Designing a minibinder against a bacterial intradiol ring-cleavage dioxygenase

The site on this bacterial intradiol ring-cleavage dioxygenase poses a problem of mixed chemistry. It consists of loops in which acidic and basic side chains lie among glycines, a proline and several hydrophobic groups, so a helical binder must cover nonpolar surface while accommodating charges and backbone polar groups.

Target sequence: MREPALAQAPLAATPECHDGDTATVRQTEGPFFKPSSPERAELIEPGMAGQPIELVGFVLARACRPVANALVDLWQADANGDYDNSGFRLRGHVRADTEGRYRFRTVVPGAYEGRTRHFHVKVAPPAGRLLTTQLYFPGEPKNARDGLFRKELLIRTAKNEGWLAGRFDFVLDMR

Starting binder, 65 residues with two helices facing the site: RSEKIEKIFEKFEKEFEKAMESFEEEYEEFKENGDEEMIELMIKAFQAAFKQHIKKFFKELKKYL

The predicted pose of the binder on its target:
């Protein structure tokens, strides 16, 4: 069932894709990636703690060309900073649509000692090299103290009726 | 009760082995590329995440002691 489109100002792209020359930087996978996550955009479960966020964006190649059917595989700590390593809570993957659009509905991950709040993500075209990286949140005091933090990996956020609206566009190093 | 404690240890052991496999794979990749800065960052990320996981493990274990 498709809802009628409502006027919402789209968030600015991050990274900026004027000419498609800047590929999204790689970061370490960390210890807790699990393969074979469920295919789902909805990661919130009943009673789950945390600030809801809708993360949207594009998967693009160089020159801002959309990458249809790209894999976006997301995993994260819960609001308390704890990962689910025995199951798949707050883990899932989607395929970008024909215009390269992806979406997740989840919660803002908790920080933990030594790490600012972050998502982990793997992004791949249908055929080609996989990108592994992390996404960060603006305004976090721990950003300045986390050696992995990169400003190029900041999600743009805005409040939207009890949710955060988050935007991040991936630029894969491909033509 | 004793079976629950054993399962908690077994789960942690499997999760530790998996984490170390991931660590070794990434370490070898960055080492092959000569990327010393990324190796340092990778180690920090793994240490921080695993320290948090150890805290969770002991919290879970305490429920049954």
């Amino acid at each position: 069932m498709r809802e009628p489109a409502l006027a919402q100002a789209p968030l600015a792209a991050t990274p900026e894709c004027h000419d498609g020359d800047t590929a999204t930087v790689r970061q370490t996978e960390g210890p807790f990636f699990k393969p074979s996550s469920p295919e789902r955009a909805e990661l919130i479960e009943p009673g789950m703690a945390g600030q809801p966020i809708e993360l949207v964006g594009f998967v693009l190649a160089r020159a801002c060309r959309p990458v249809a059917n790209a894999l976006v595989d997301l995993w994260q700590a819960d609001a308390n900073g704890d990962y689910d390593n025995s199951g798949f809570r707050l883990r899932g993957h989607v395929r970008a649509d024909t215009e390269g659009r992806y979406r997740f509905r989840t919660v803002v991950p908790g920080a933990y000692e030594g790490r600012t709040r972050h998502f982990h993500v793997k992004v791949a075209p249908p055929a080609g090299r996989l990108l592994t990286t992390q996404l960060y949140f603006p305004g976090e005091p721990k950003n300045a103290r986390d050696g992995l933090f990169r400003k190029e990996l900041l999600i743009r956020t805005a409040k939207n009726e009890g949710w955060l609206a988050g935007r991040f566009d991936f630029v894969l190093d491909m033509r | 009760r004793s079976e629950k404690i054993e399962k908690i240890f077994e789960k942690f052991e499997k999760e530790f082995e998996k984490a170390m496999e991931s660590f070794e794979e990434e370490y070898e990749e960055f080492k092959e590329n000569g990327d010393e800065e990324m190796i340092e960052l990778m180690i920090k990320a793994f240490q921080a995440a695993f320290k948090q996981h150890i805290k969770k493990f002991f919290k879970e274990l305490k429920k049954y002691l």

All structures and binding outcomes described here were computed, not measured. Each round made several substitutions together in the working design, the best binder up to that point, and was judged against it.

Round 1. Ala45 to Lys, Ala49 to Met and Phe50 to Leu were predicted to weaken binding greatly. In the starting binder these second-helix residues lay against the target's Leu148 (Ala45), Pro31 and Tyr112 (Ala49), and Phe32 (Ala49 and Phe50). The variant could not be placed reliably on the target. Long side chains may have overfilled the spaces occupied by the alanines.

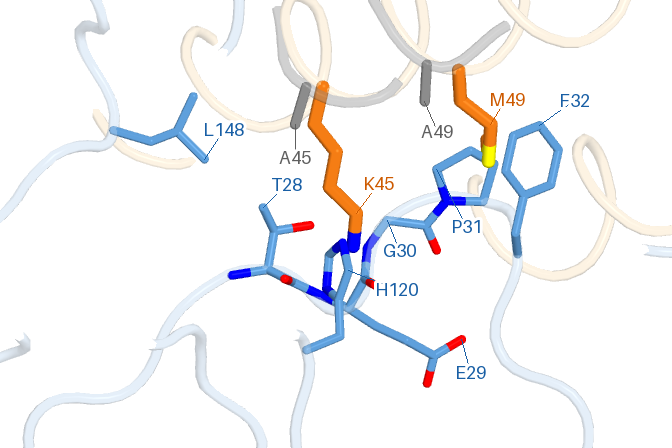
Ala45 to Lys and Ala49 to Met, laid onto the earlier design's pose near target Pro31, Phe32 and Leu148, with old side chains gray, new ones orange and target residues blue. Throughout, dashed lines are the polar contacts of just the one model drawn; only those that persist from model to model count as bonds in the text.

Round 2. With Phe30 to Met, Leu41 to Lys, Ala45 to Asn and Lys55 to Ser, the variant underperformed in silico by a wide margin. Asn45 hydrogen-bonded to target Thr28 and Arg115, but Lys41 only grazed target Leu148, where leucine had packed. Met30 left target Arg26, and Ser55 gave up the salt bridge to target Glu113. The binder's Glu26 and Glu29 also lost polar links, and together these losses probably outweighed the gains.

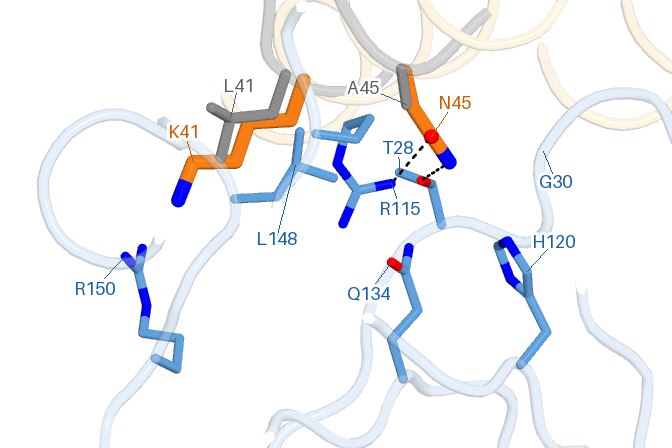
Ala45 to Asn and Leu41 to Lys, with target Thr28, Arg115 and Leu148.

Round 3. Glu29 to Gln, Gln52 to Asn and His53 to Leu were predicted to impair binding. Neutralizing binder position 29 removed a salt bridge to target Arg26, although the binder's Asp35 formed another. The shorter Asn52 still touched target Tyr112 but no longer reached Gly81 or hydrogen-bonded to Asp82. Leu53 stayed against target Phe32 while losing histidine's hydrogen bond to Asn85.

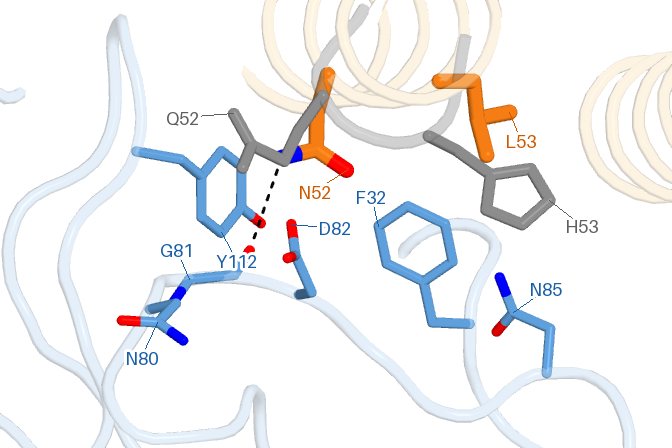
Gln52 to Asn and His53 to Leu, with target Phe32, Asp82, Asn85 and Tyr112.

Round 4. Ala19 to Leu, Glu26 to Arg and Ala48 to Leu were predicted to be severely damaging. No dependable bound structure emerged. The binder's Glu26 had hydrogen-bonded to target Thr28 and the backbone of target Glu29, an acceptor role that arginine is unsuited to fill. Ala48 had nestled against target Tyr112, Gly114 and Arg115, possibly with no room for leucine, while Ala19 had only skimmed the site.

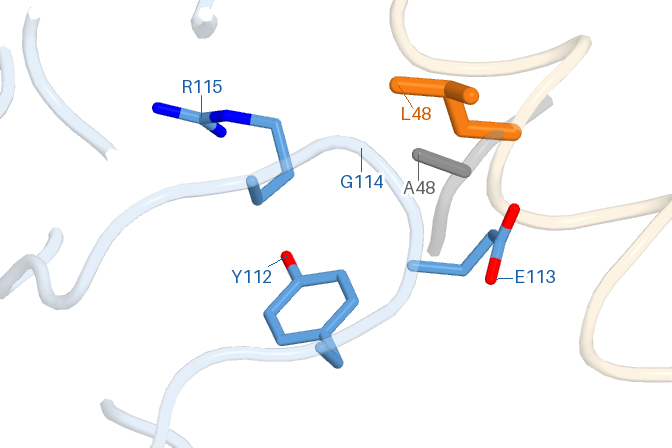
Ala48 to Leu, with target Tyr112, Glu113, Gly114 and Arg115.

Round 5. The variant carrying Lys11 to Ala, Ala48 to Leu, Ala49 to Arg and Gln52 to Asp was predicted to bind far more weakly. Its position on the target was again uncertain. Both closely packed alanines had grown, and an acid had replaced the glutamine that bonded to target Asp82, suggesting crowding and charge repulsion. Lys11 had previously rested on target Ser86.

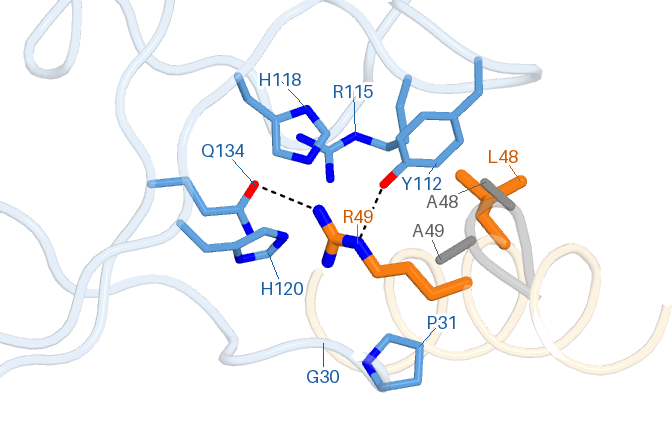
Ala49 to Arg and Ala48 to Leu, with target Pro31, Tyr112 and Arg115.

Round 6. Lys11 to Ile, Glu26 to Lys, Glu29 to Gln and Gln52 to Asn markedly underperformed in silico. Lys26 formed a salt bridge with target Glu29, but at the expense of glutamate's hydrogen bonds. Ile11 and Gln29 had no lasting partners, Asn52 again fell short of target Asp82, and packing on target Thr28 and Leu148 diminished. An attractive charge pair evidently could not offset these losses.

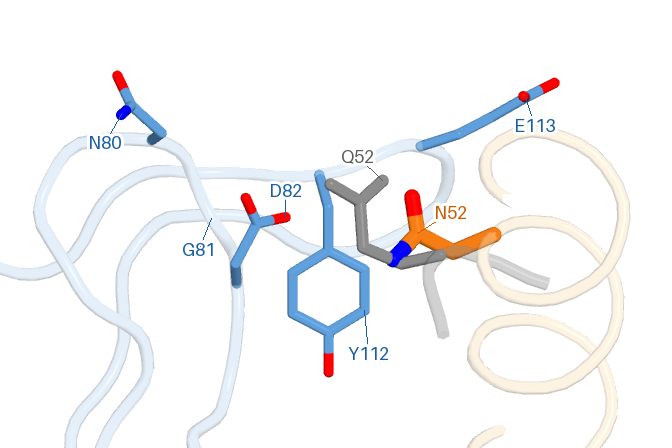
Gln52 to Asn, with target Gly81, Asp82 and Tyr112.

Round 7. Glu29 to Lys, Ala48 to Val and Lys55 to Met were predicted to impair binding severely. The complex could not be modelled with confidence. The substitutions removed the charges that had paired with target Arg26 and Glu113, and put a branched side chain where alanine had met target Gly114. Either electrostatics or bulk could have been responsible.

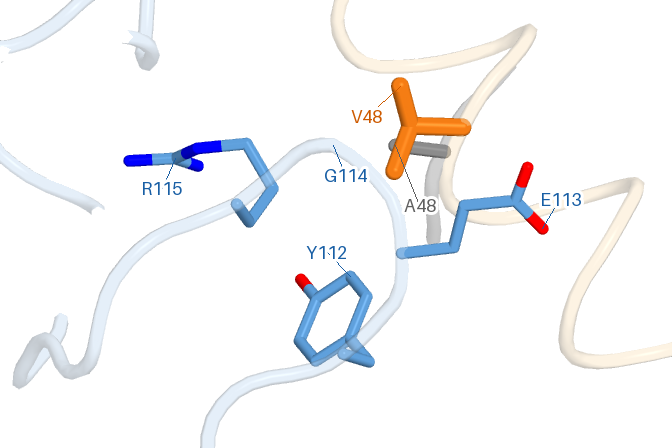
Ala48 to Val, with target Tyr112, Gly114 and Arg115.

Round 8. Ser22 to Ala, Asn33 to Glu and His53 to Leu were predicted to strengthen binding. Ala22 settled onto target Pro31, a nonpolar ring that serine had hardly touched. Glu33 and the binder's Asp35 paired with target Arg26, replacing the binder's Glu29, and the binder's Glu26 added a hydrogen bond to the backbone of target Gly30. Leu53 kept target Phe32 and lost Asn85, as in round 3, so that trade was compatible with a net gain. This variant became the working design.

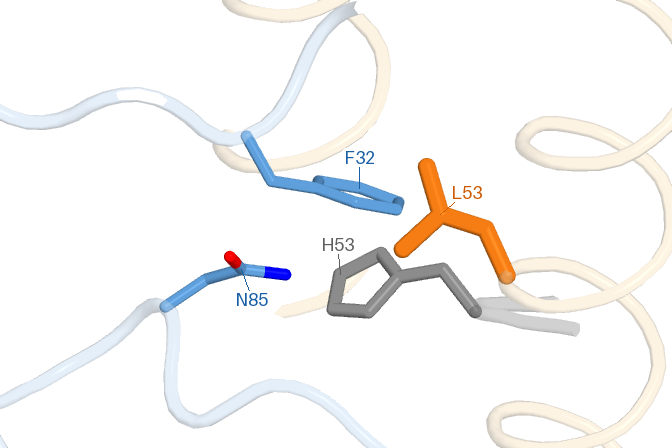
His53 to Leu, with target Phe32 and Asn85.

Round 9. Glu15 to Asp, Glu26 to Arg, Glu29 to Ile and Phe46 to Tyr were predicted to weaken binding. Arg26 on the binder paired with target Glu29, but forfeited glutamate's hydrogen bonds and approached the like charge of target Lys122, a plausible cause of the decline. Asp15 remained on target Asn85, and Ile29 had no stable partner. Tyr46 retained its packing on target Gly30 and Pro31 and added a hydrogen bond to the Gly30 backbone.

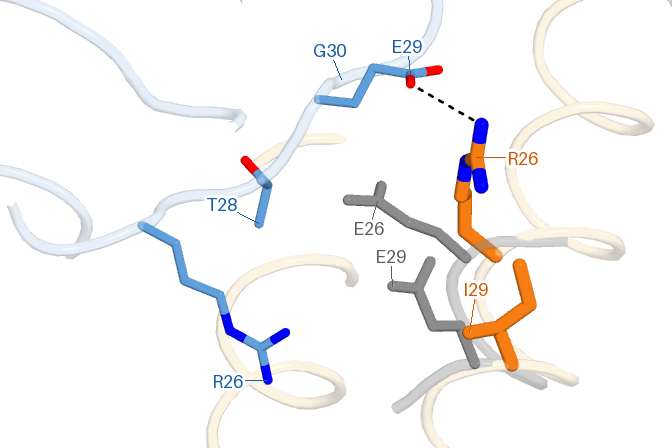
Glu26 to Arg and Glu29 to Ile, with target Arg26, Thr28, Glu29 and Gly30.

Round 10. A variant with Glu29 to Leu, Phe30 to His, Ala49 to Gly and Lys59 to Arg outperformed the working design in silico. Arg59 formed a salt bridge with target Asp82, whereas lysine had made no persistent contact. Gly49 drew back from target Pro31 and Phe32, His30 only brushed target Arg26, and Leu29 stayed clear of the target. The new bridge was the most visible gain, and glycine may have eased a tight fit, but neither was tested alone. All four substitutions were carried forward.

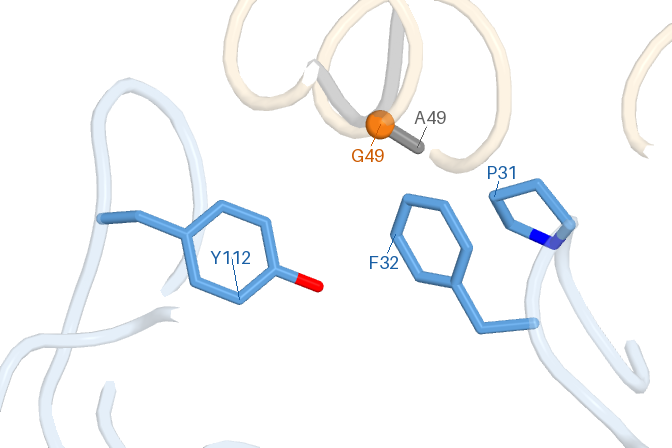
Ala49 to Gly, with target Pro31, Phe32 and Tyr112.

Round 11. After Glu15 to Arg, Ala22 to Val and Glu33 to Asp, the binder was predicted to bind more weakly. Arg15 gained a hydrogen bond to the backbone of target Pro31, but Val22 lost alanine's packing on that residue. Asp33 did not sustain the salt bridge to target Arg26, presumably because it was one methylene shorter. The binder's Glu26 also let go of target Gly30.

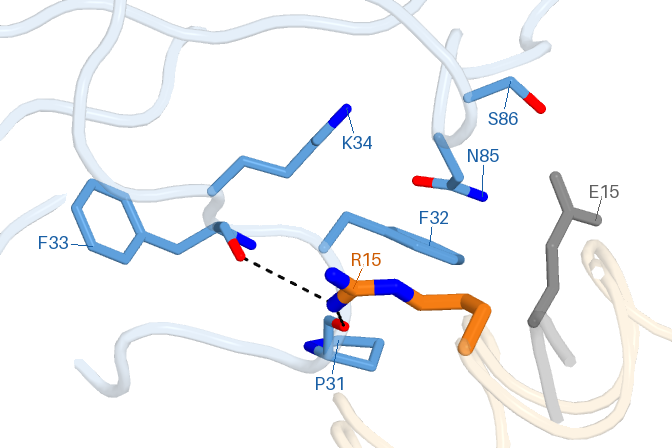
Glu15 to Arg, with target Pro31, Phe32 and Asn85.

Round 12. Glu33 to Tyr, Ala45 to Ser and Gly49 to Met were predicted to be highly damaging. Tyr33 abandoned target Arg26, while Ser45 remained against target Leu148. Met49 packed on target Pro31 and Phe32, yet the binder's Leu53 lost Phe32 and its Glu26 lost the hydrogen bond to target Thr28. Methionine may have propped the surfaces apart.

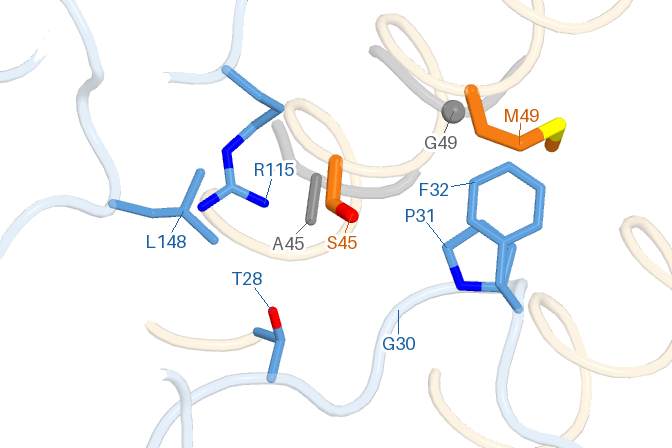
Ala45 to Ser and Gly49 to Met, with target Pro31, Phe32 and Leu148.

Round 13. Lys11 to Gly, Ala19 to Ser and Glu26 to Met underperformed in silico. Met26 lay against target Glu29 and Gly30 but could not reproduce the carboxylate's hydrogen bonds to their backbone or to Thr28. A new bond from Ser19 to the backbone of target Pro31 apparently did not compensate. Gly11 lost only a marginal contact with target Ser86, though glycine can also destabilize a helix.

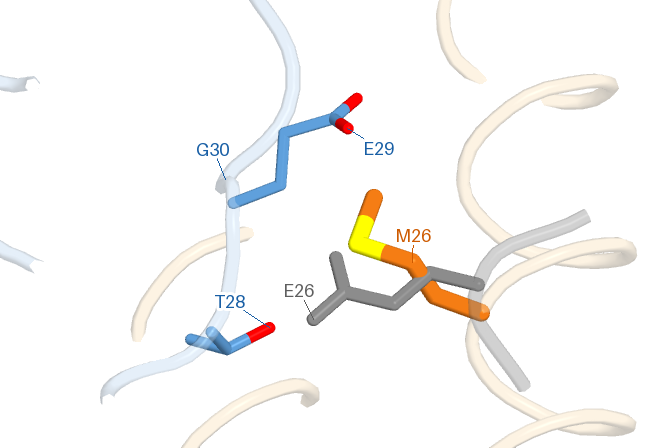
Glu26 to Met, with target Thr28, Glu29 and Gly30.

Round 14. Asp35 to Glu, Lys44 to Leu and Ala45 to Val were predicted to be tolerated, leaving binding about the same. Leu44 and Val45 both packed on target Leu148, and Val45 also reached Thr28. Glu35 took over the salt bridge to target Arg26 from the binder's Glu33, while Ala48 lost target Gly114. Gains and losses appeared to cancel, and the working design was retained.

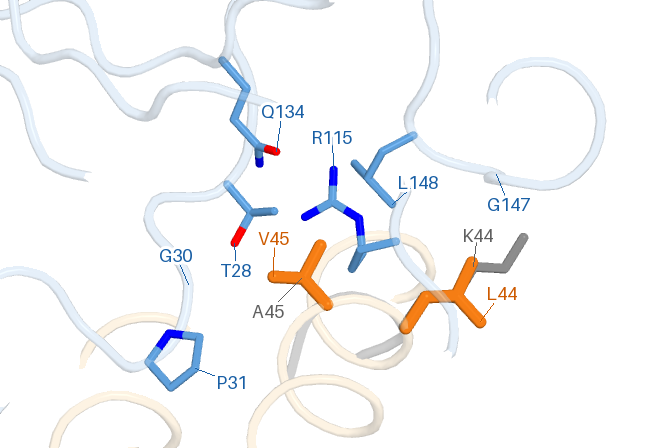
Ala45 to Val and Lys44 to Leu, with target Thr28, Gly147 and Leu148.

Round 15. Glu15 to Asp, Ala19 to Gly, Phe46 to Tyr and Gln52 to His left predicted binding essentially unchanged. His52 preserved glutamine's hydrogen bonds to target Asp82 and the Gly81 backbone, along with its packing on Tyr112. Tyr46 bonded to the backbone of target Gly30 as the binder's Glu26 released it, and positions 15 and 19 kept their contacts. Because Asp15 and Tyr46 were accommodated here, the binder's Arg26 became the likelier liability in round 9. The variant was not adopted.

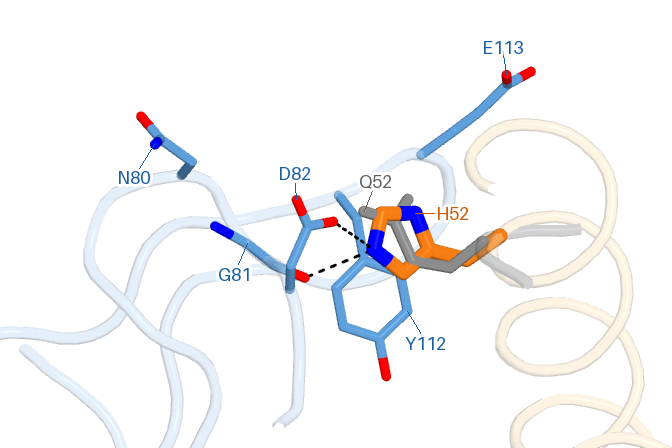
Gln52 to His, with target Gly81, Asp82 and Tyr112.

Round 16. Ala48 to Val, Gly49 to Ala and Arg59 to Glu were predicted to weaken binding substantially. Glu59 lost the salt bridge to target Asp82, although the binder's Lys56 formed one instead. Val48 shifted from target Arg115 toward Tyr112, and Ala49 packed on target Pro31 and Phe32. Meanwhile, Gln52 lost its hydrogen bonds and Ala45 left target Leu148, consistent with added bulk displacing the second helix.

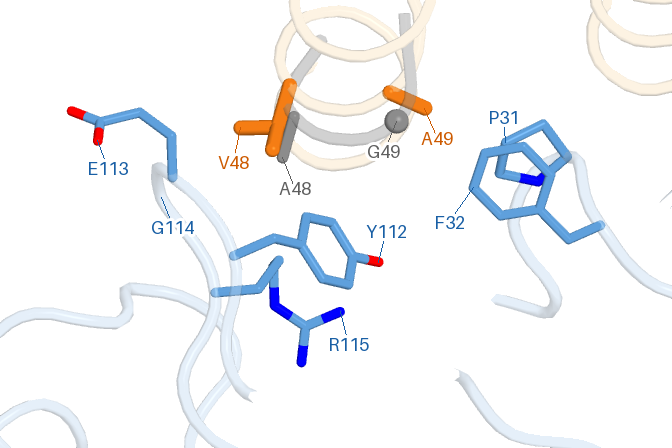
Ala48 to Val and Gly49 to Ala, with target Pro31, Phe32, Tyr112 and Gly114.

The best design overall came from round 10 and was predicted to bind more tightly than the starting binder, with a confidently modelled interface. It carried Ser22 to Ala, Asn33 to Glu and His53 to Leu from round 8, plus Glu29 to Leu, Phe30 to His, Ala49 to Gly and Lys59 to Arg.

Final sequence: RSEKIEKIFEKFEKEFEKAMEAFEEEYELHKEEGDEEMIELMIKAFQAGFKQLIKKFFRELKKYL

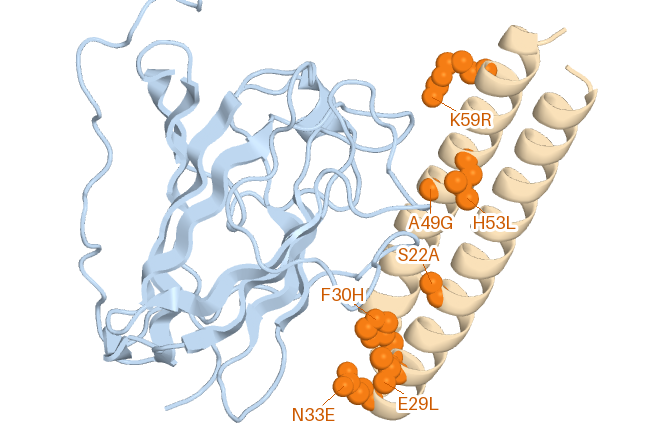
The whole final complex, with the target pale blue, the binder pale orange and side chains that differ from the start as orange spheres.

Although no substitution was tested in isolation, the predictions favor a close-fitting center flanked by specific polar contacts. On the binder's first helix, they favor Glu26 to hydrogen-bond with the target's Thr28 to Gly30 stretch, Ala22 against target Pro31, and an acid long enough to reach target Arg26, such as Glu33. On the second helix, they favor alanine at 48 and glycine or alanine at 49, with alanine or valine at 45 against target Leu148. An aromatic ring at 46 covers target Gly30 and Pro31, Leu53 meets target Phe32, and Met38 lies along target Arg26 to Thr28. Target Asp82 is best served by glutamine or histidine at 52 together with Arg59.

The predictions argue against anything larger than alanine at binder positions 48 and 49, basic or nonpolar replacements for Glu26, polar side chains at 45, shorter ones at 52, and acids facing target Asp82.